# Designing a minibinder against menaquinone-dependent protoporphyrinogen oxidase from Lentzea

Target: MAEILVVYATKTGSTREIAEAIAARIRSAAHEVTVLDAADVGSVEPYKAVVLGSALYAARWRPEAVKFLKRNAPALARKPVWLFHSGPLGSDLSAQKAPSKVRELASRIGADQPTTFGGRLTPETAVGFFAKKMAQGSMAGDYRDWDAIELWANNIAEQLVAAR

Starting binder: QEESSEEERKEEVLEAIDFFLNYLNQQEGSGSGSDFVTSDEDKVKAFKRFLKENFPDLSEDQIELFAEEYRELL

In silico complex, binder last:
């Protein structure tokens, strides 16, 4: 029986890869982890803790992640919940914030505000007119700090052991 | 006058805004650098300039529509 649920909402797969890395680190600490797209989650009740991450574009989260939070807020309020998003293409991660609706839902469920990780823009994964154009230039890159992601996941895994 | 649907247009506008925000972050470098763009109207003007400079195929009408959507997010 999976103990921990890790949920992602992604446009290009970048946030899914972060979610999978978080899950792998939590599994290495001997927890059972299920990873699902936000649109595919049935019930959160069977899980003792939840991690949710969404792609962040123009201060917006993916609609399926917002729907997940709204739908499950009462159940999530009774569980440990960690939130993250990824999107910023650069070193200054403070420039973009979660939308106010997500900030409100985080507070309602007793979770910290989302942690921000960098995004990814490459010609191979870019979707849409603007992304494909910008992926040809100097903004292209992978801005995901995997050491920071692993440290964040380690802190979650330690808190889960303490909460036994 | 546009061939794209309303939903596709909204997604394109949000992408353009997102790249502008990232452009501003890279221009600022080390965090001392919000001095350049302070008012909402100055932000909208900078966004239009960004679009003209980086996407020259956009019409003036398209740029104005994108700018209005950005203003609503501010």
């Amino acid at each position: 029986m999976a103990e921990i649920l890790v949920v992602y909402a992604t446009k290009t797969g970048s946030t899914r890869e972060i979610a999978e890395a978080i899950a792998a680190r939590i599994r290495s600490a001997a927890h059972e982890v299920t990873v699902l797209d936000a649109a595919d989650v049935g019930s959160v009740e069977p899980y003792k803790a939840v991690v949710l991450g969404s792609a962040l574009y123009a201060a917006r989260w993916r609609p399926e992640a917002v729907k997940f939070l709204k739908r499950n807020a009462p159940a999530l309020a009774r569980k440990p919940v960690w939130l993250f998003h990824s999107g910023p293409l650069g070193s200054d991660l403070s420039a973009q914030k979660a939308p106010s609706k997500v900030r409100e839902l985080a507070s309602r469920i007793g979770a910290d505000q989302p942690t921000t990780f960098g995004g990814r823009l490459t010609p191979e994964t870019a979707v849409g007119f603007f992304a494909k154009k910008m992926a040809q230039g100097s903004m292209a890159g992978d801005y995901r700090d995997w050491d920071a992601i692993e440290l964040w996941a380690n802190n979650i895994a330690e808190q889960l052991v303490a909460a036994r | 006058q546009e061939e794209s649907s309303e939903e596709e247009r909204k997604e394109e506008v949000l992408e353009a805004i997102d790249f502008f925000l990232n452009y501003l972050n890279q221009q600022e470098g080390s965090g001392s650098g919000s001095d350049f763009v302070t008012s909402d109207e100055d932000k909208v003007k900078a966004f239009k300039r960004f679009l003209k400079e980086n996407f020259p195929d956009l019409s003036e009408d398209q740029i104005e529509l994108f700018a209005e959507e950005y203003r609503e997010l501010l």

None of these binders was made or tested; all structures and binding effects are predictions.

## E15K, F19E, N22A and Q26M

In the binder's first helix, Glu15 touched target Phe130, Phe19 lay against a hydrophobic patch including Leu89, Phe130 and Met134, and Asn22 and Gln26 hydrogen-bonded to the target's Leu89 backbone. According to the prediction, this variant bound far worse than the starting design. No reliable pose emerged. Burying a charge and removing hydrogen-bonding groups may both have hurt.

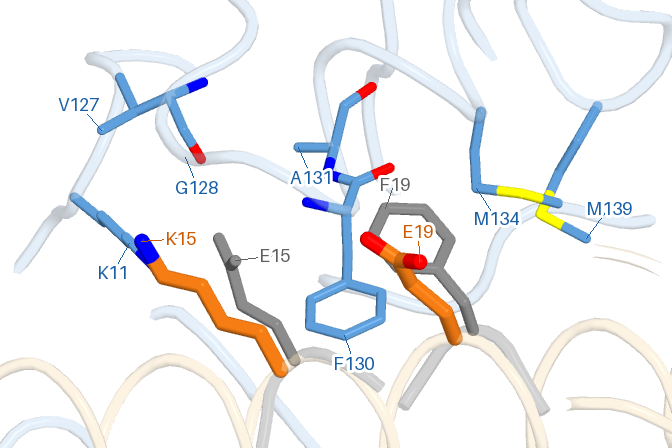
F19E and E15K, laid onto the earlier pose near target Lys11, Phe130 and Met134, with old side chains gray, new ones orange and target residues blue. In every panel, a dashed line is a polar contact in that particular model; the description keeps to bonds found in a majority of the models.

## F50W

Phe50, in the binder's second helix, rested on target Met134. It seemed from the modelling that F50W bound more strongly than the running best, and it was kept. Tryptophan had the same partner, perhaps covering the methionine better with its broader ring.

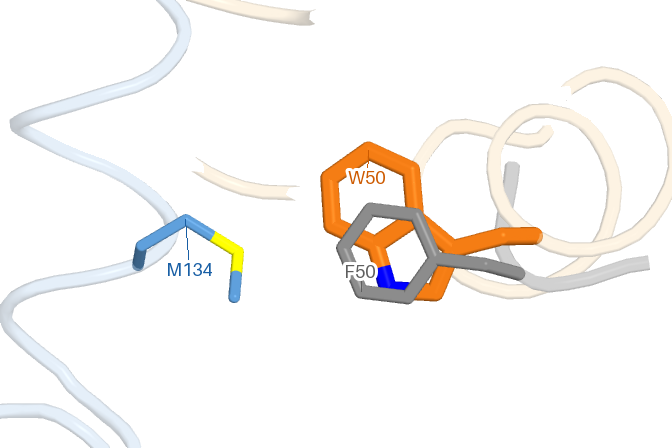
F50W beside target Met134.

## F19I

Binder Phe19 spanned target Leu89, Leu121, Phe130, Ala131, Met134 and Met139. In our computational screen, F19I was predicted to leave binding about unchanged, and was not kept. Isoleucine reached only Ala131, Met134 and Met139, while binder Tyr23 and Asn54 gained contacts that may have compensated.

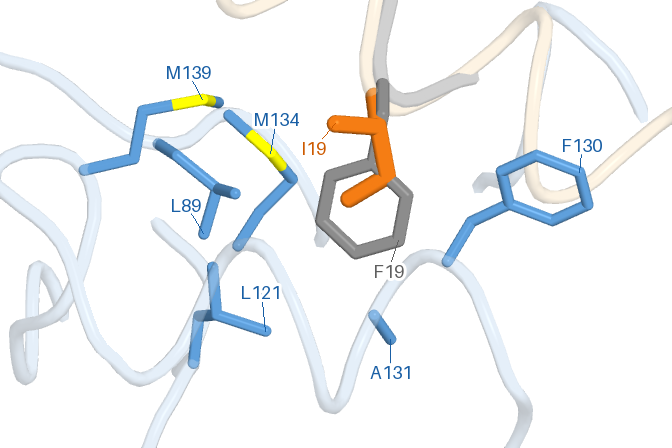
F19I among target Leu89, Phe130, Met134 and Met139.

## N22W

Binder Asn22 hydrogen-bonded to the target's Leu89 backbone and touched Met139. Introduced into the binder, N22W lowered predicted affinity and was dropped. Tryptophan added target Leu93 but lost the hydrogen bond, and binder Glu15 and Ile17 also lost contacts. The bulky ring may have shifted the helix.

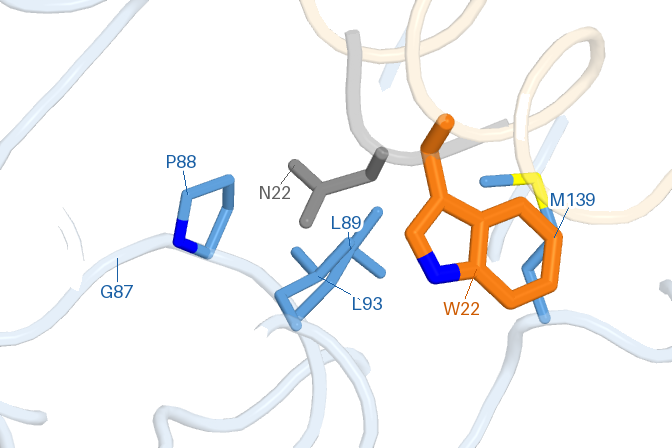
N22W near target Leu89, Leu93 and Met139.

## L21I

Leu21, in the binder's first helix, packed against target Ala58. The prediction had L21I binding much like the running best, which stood. Isoleucine also reached target Gln96, but binder Asn25 lost a hydrogen bond to the target's Asp92 backbone, possibly an even trade.

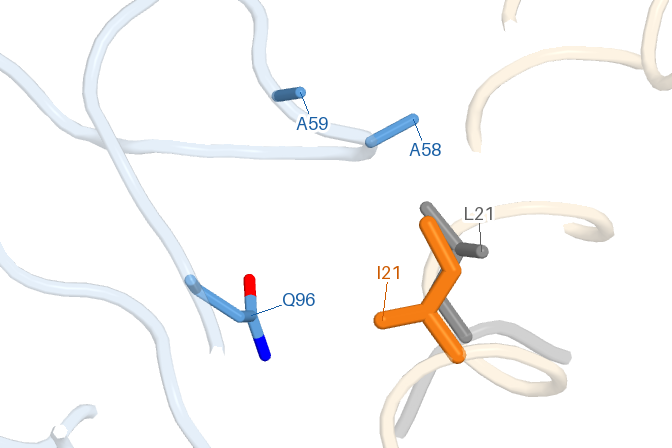
L21I near target Ala58 and Gln96.

## E2L and D18N

Binder Glu2 had no lasting target contact; Asp18 touched target Tyr57 and Ala58 and hydrogen-bonded to the Ala58 backbone. This variant appeared in the model to bind more strongly and became the running best. Both positions behaved as before, so contacts did not explain the gain. A neutral amide may be cheaper to bury than a carboxylate, but D18N was not tested alone.

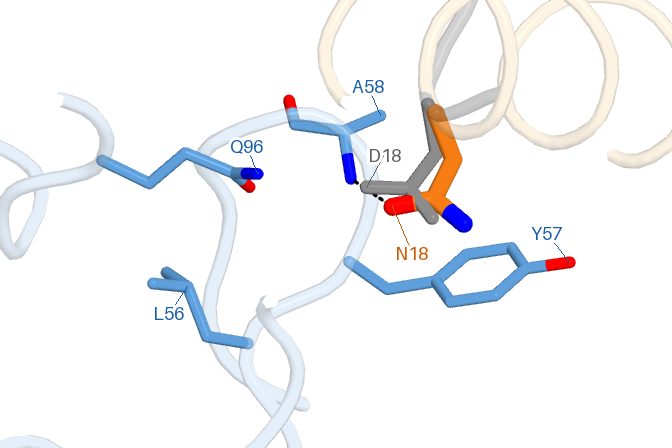
D18N beside target Tyr57 and Ala58.

## N22T, Q26D, F55M and F66Q

Binder Asn22 and Gln26 bonded to the target's Leu89 backbone. Phe55, in a binder loop, touched target Phe129, Phe130, Lys133 and Met134, and third-helix Phe66 touched Phe130. Together, the edits were predicted to weaken binding greatly and were discarded. Both bonds to Leu89 vanished, and Met55 lost Phe129 and Met134, although Gln66 still reached Phe130. Loosening both sites probably compounded the damage.

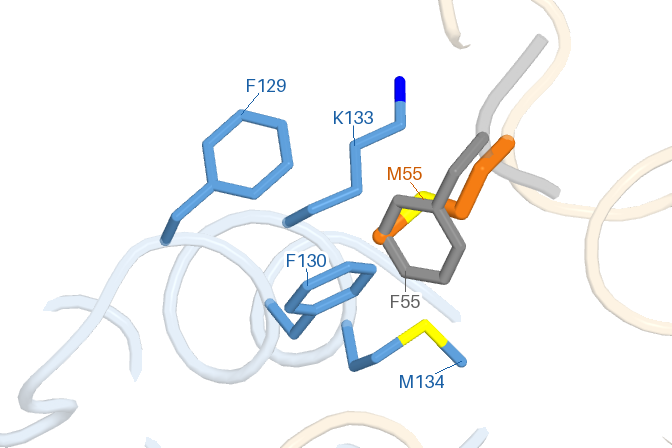
F55M among target Phe129, Phe130, Lys133 and Met134.

## E15D, F19L, L21I and L73M

Binder Glu15 bonded to the target's Phe130 and Ala131 backbone, Phe19 covered the hydrophobic patch, Leu21 touched Ala58, and third-helix Leu73 grazed Arg60. These edits improved predicted affinity, and all were carried forward. Asp15 formed a salt bridge with target Lys11, Leu19 retained Phe130 and Met134, Ile21 added Gln96, and Met73 reached Ala58. Binder Glu12 also gained packing and a backbone hydrogen bond at target Phe129. The shorter Asp15 may have made room for it, though no edit could be credited alone.

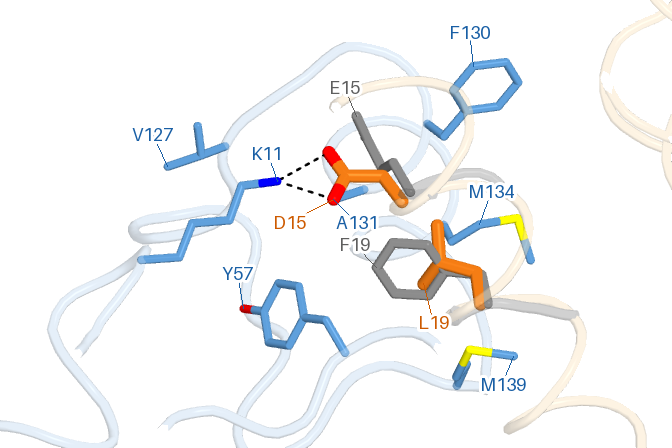
F19L and E15D near target Lys11, Phe130 and Met134.

## E11V and A16S

In the binder's first helix, Glu11 formed salt bridges with target Lys11 and Arg62, and Ala16 touched Phe130. According to the prediction, the variant bound no differently from the running best, which stayed. Val11 only brushed Lys11, while Ser16 retained Phe130. Those salt bridges may have added little, as is common when water competes for the charges.

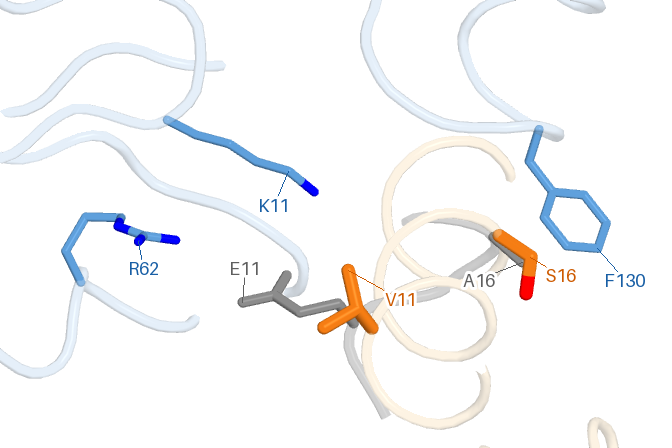
E11V and A16S near target Lys11, Arg62 and Phe130.

## Y23F

Binder Tyr23 only skimmed target Met139. In the model, Y23F seemed to bind about as strongly as the running best and was not adopted. Phenylalanine made the same glancing contact, suggesting that the hydroxyl mattered little.

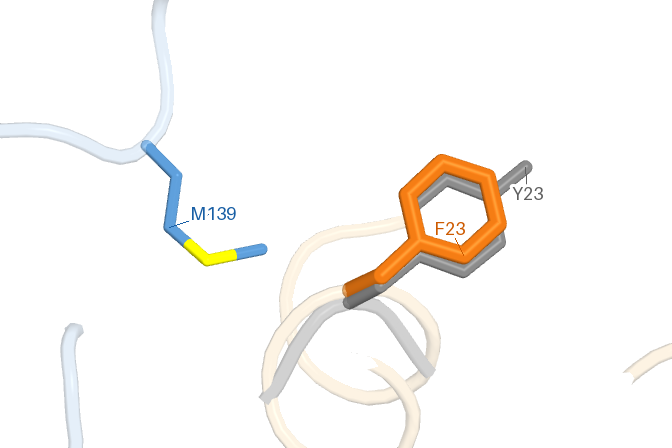
Y23F beside target Met139.

## Q26R and F66V

Binder Gln26 bonded to the target's Leu89 backbone, and Phe66 rested on Phe130. The pair was predicted to strengthen binding, giving a new running best. Arg26 kept its bond, added others to the target's Ser138 backbone and Tyr143, and packed against Met139. Val66 left the interface, while binder Glu12 and Leu58 gained contacts with target Phe130 and Phe129, respectively. Arginine's reach and multiple donors plausibly helped, though its effect was not isolated.

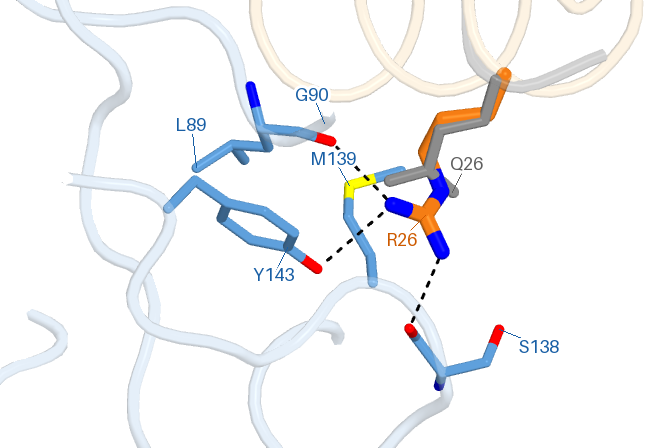
Q26R among target Leu89, Ser138, Met139 and Tyr143.

## S30R and F55M

In the binder's loops, Ser30 had no persistent target partner, while Phe55 touched Phe129, Phe130, Lys133 and Met134. The edits compromised predicted affinity and were dropped. Arg30 found no partner, Met55 kept the same neighbors, and binder Asn25 lost target Ala95. Flexible methionine may fit less snugly than a ring, but the contacts left the cause uncertain.

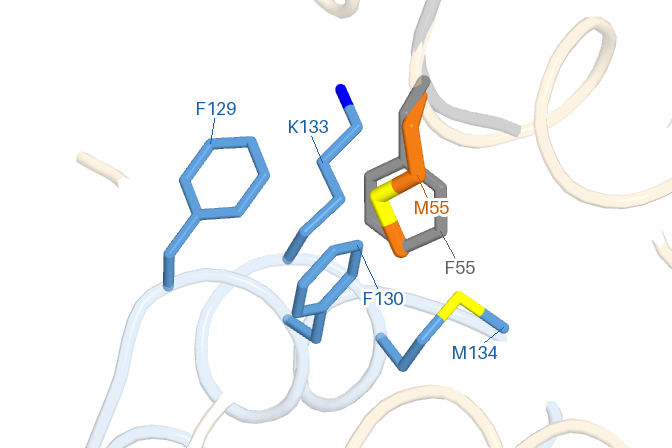
F55M against target Phe129, Phe130, Lys133 and Met134.

## D15T and S32N

Binder Asp15 paired with target Lys11; loop residue Ser32 made no stable target contact. The prediction put this variant level with the running best, which was retained. Thr15 hydrogen-bonded to Lys11 and touched Ala131, apparently an adequate substitute for the salt bridge. Asn32 remained unengaged.

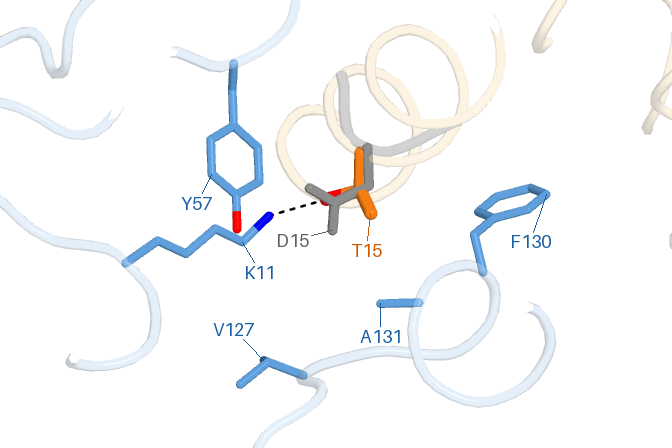
D15T near target Lys11 and Ala131.

## S32N

This design changed only the binder's noncontacting Ser32. Its modelled binding seemed about as strong as that of the running best, and it was not kept. Asparagine also found no partner, suggesting that D15T had been roughly neutral too.

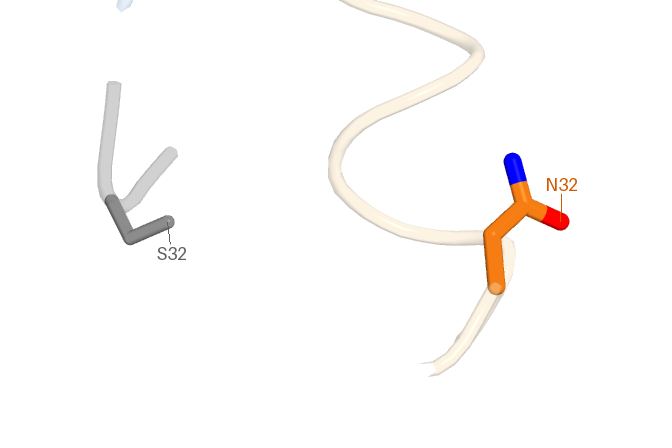
S32N, with the old binder laid onto the new pose and no target residue close enough to draw.

## E11P, L19I, I21L and Y23H

Along the binder's first helix, Glu11 paired with target Lys11 and Arg62, Leu19 touched Phe130 and Met134, Ile21 touched Ala58, and Tyr23 grazed Met139. Our screen predicted much weaker binding, so the edits were discarded. Ile19 gained neighbors and Leu21 and His23 kept theirs, but the salt bridges disappeared and binder Glu12 lost its Phe129 packing and Phe130 hydrogen bond. Since valine had been tolerated at position 11, helix distortion by proline was a plausible, unproven cause.

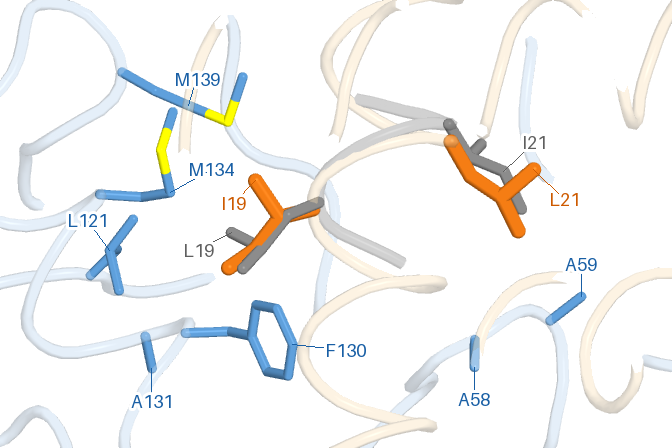
L19I and I21L near target Ala58, Phe130 and Met134.

## E12L, L14I, A16E and M73Q

Binder Glu12 bonded to the target's Phe129 and Phe130 backbone, Leu14 touched Tyr57 and Ala58, Ala16 touched Phe130, and Met73 touched Ala58. These edits sharply reduced predicted affinity and were dropped. The model found no dependable pose. Leucine's side chain cannot hydrogen-bond, and Glu16 would put a bulky charge beside Phe130; either could have contributed.

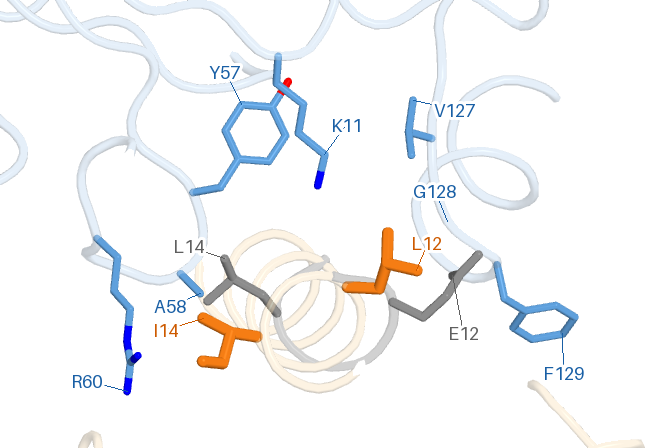
E12L and L14I near target Tyr57, Ala58, Gly128 and Phe129.

## E12Q, N18W, N25M and F55V

Binder Glu12 bonded to the target's Phe129 and Phe130 backbone and Asn18 to that of Ala58; Asn25 touched Ala95, and Phe55 spanned Phe129, Phe130, Lys133 and Met134. According to the prediction, the variant bound worse than the running best, which remained. Trp18 reached Leu89 and Leu121 and bonded to the Gly87 backbone instead, and Met25 added Gln96. However, Gln12 lost its hydrogen bonds and Val55 lost Lys133 and Met134, which may have outweighed the extra packing.

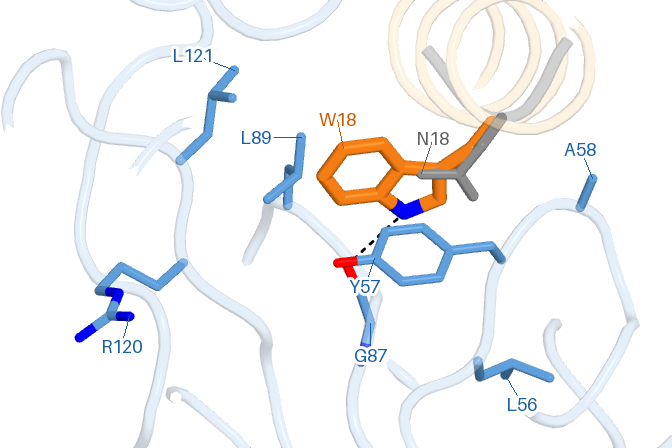
N18W among target Tyr57, Ala58, Gly87, Leu89 and Leu121.

## The best design

The best design combined E2L, E15D, D18N, F19L, L21I, Q26R, F50W, F66V and L73M. It had a confidently modelled interface and was predicted to bind far better than the start.

Final binder: QLESSEEERKEEVLDAINLFINYLNRQEGSGSGSDFVTSDEDKVKAFKRWLKENFPDLSEDQIELVAEEYREML

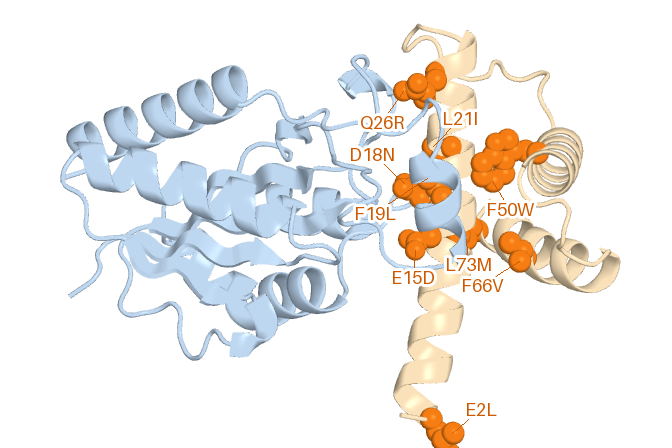
The final complex, with the target pale blue, the binder pale orange and side chains differing from the start as orange spheres.

## What this target wants

The predictions favored hydrophobic cover over target Phe129, Phe130 and Met134: tryptophan at binder position 50, phenylalanine at 55, and a nonpolar residue at 19, where an aromatic ring was optional. Small residues suited position 16, and binder Leu14, Ile17, Ile21 and Met73 surrounded target Ala58.

They also favored polar side chains that reach the target's backbone: Glu12 at Phe129 and Phe130, Asn18 at Ala58, Asn22 at Leu89, and Arg26 at Leu89 and Ser138. Binder positions 11 and 15 did not appear to need charges, and 23 and 32 accepted conservative changes.

The predictions argued against bulk at binder position 22. Less certainly, because these edits came in groups, they disfavored charges at 16 or 19, proline in the first helix, and replacing Glu12 or Phe55.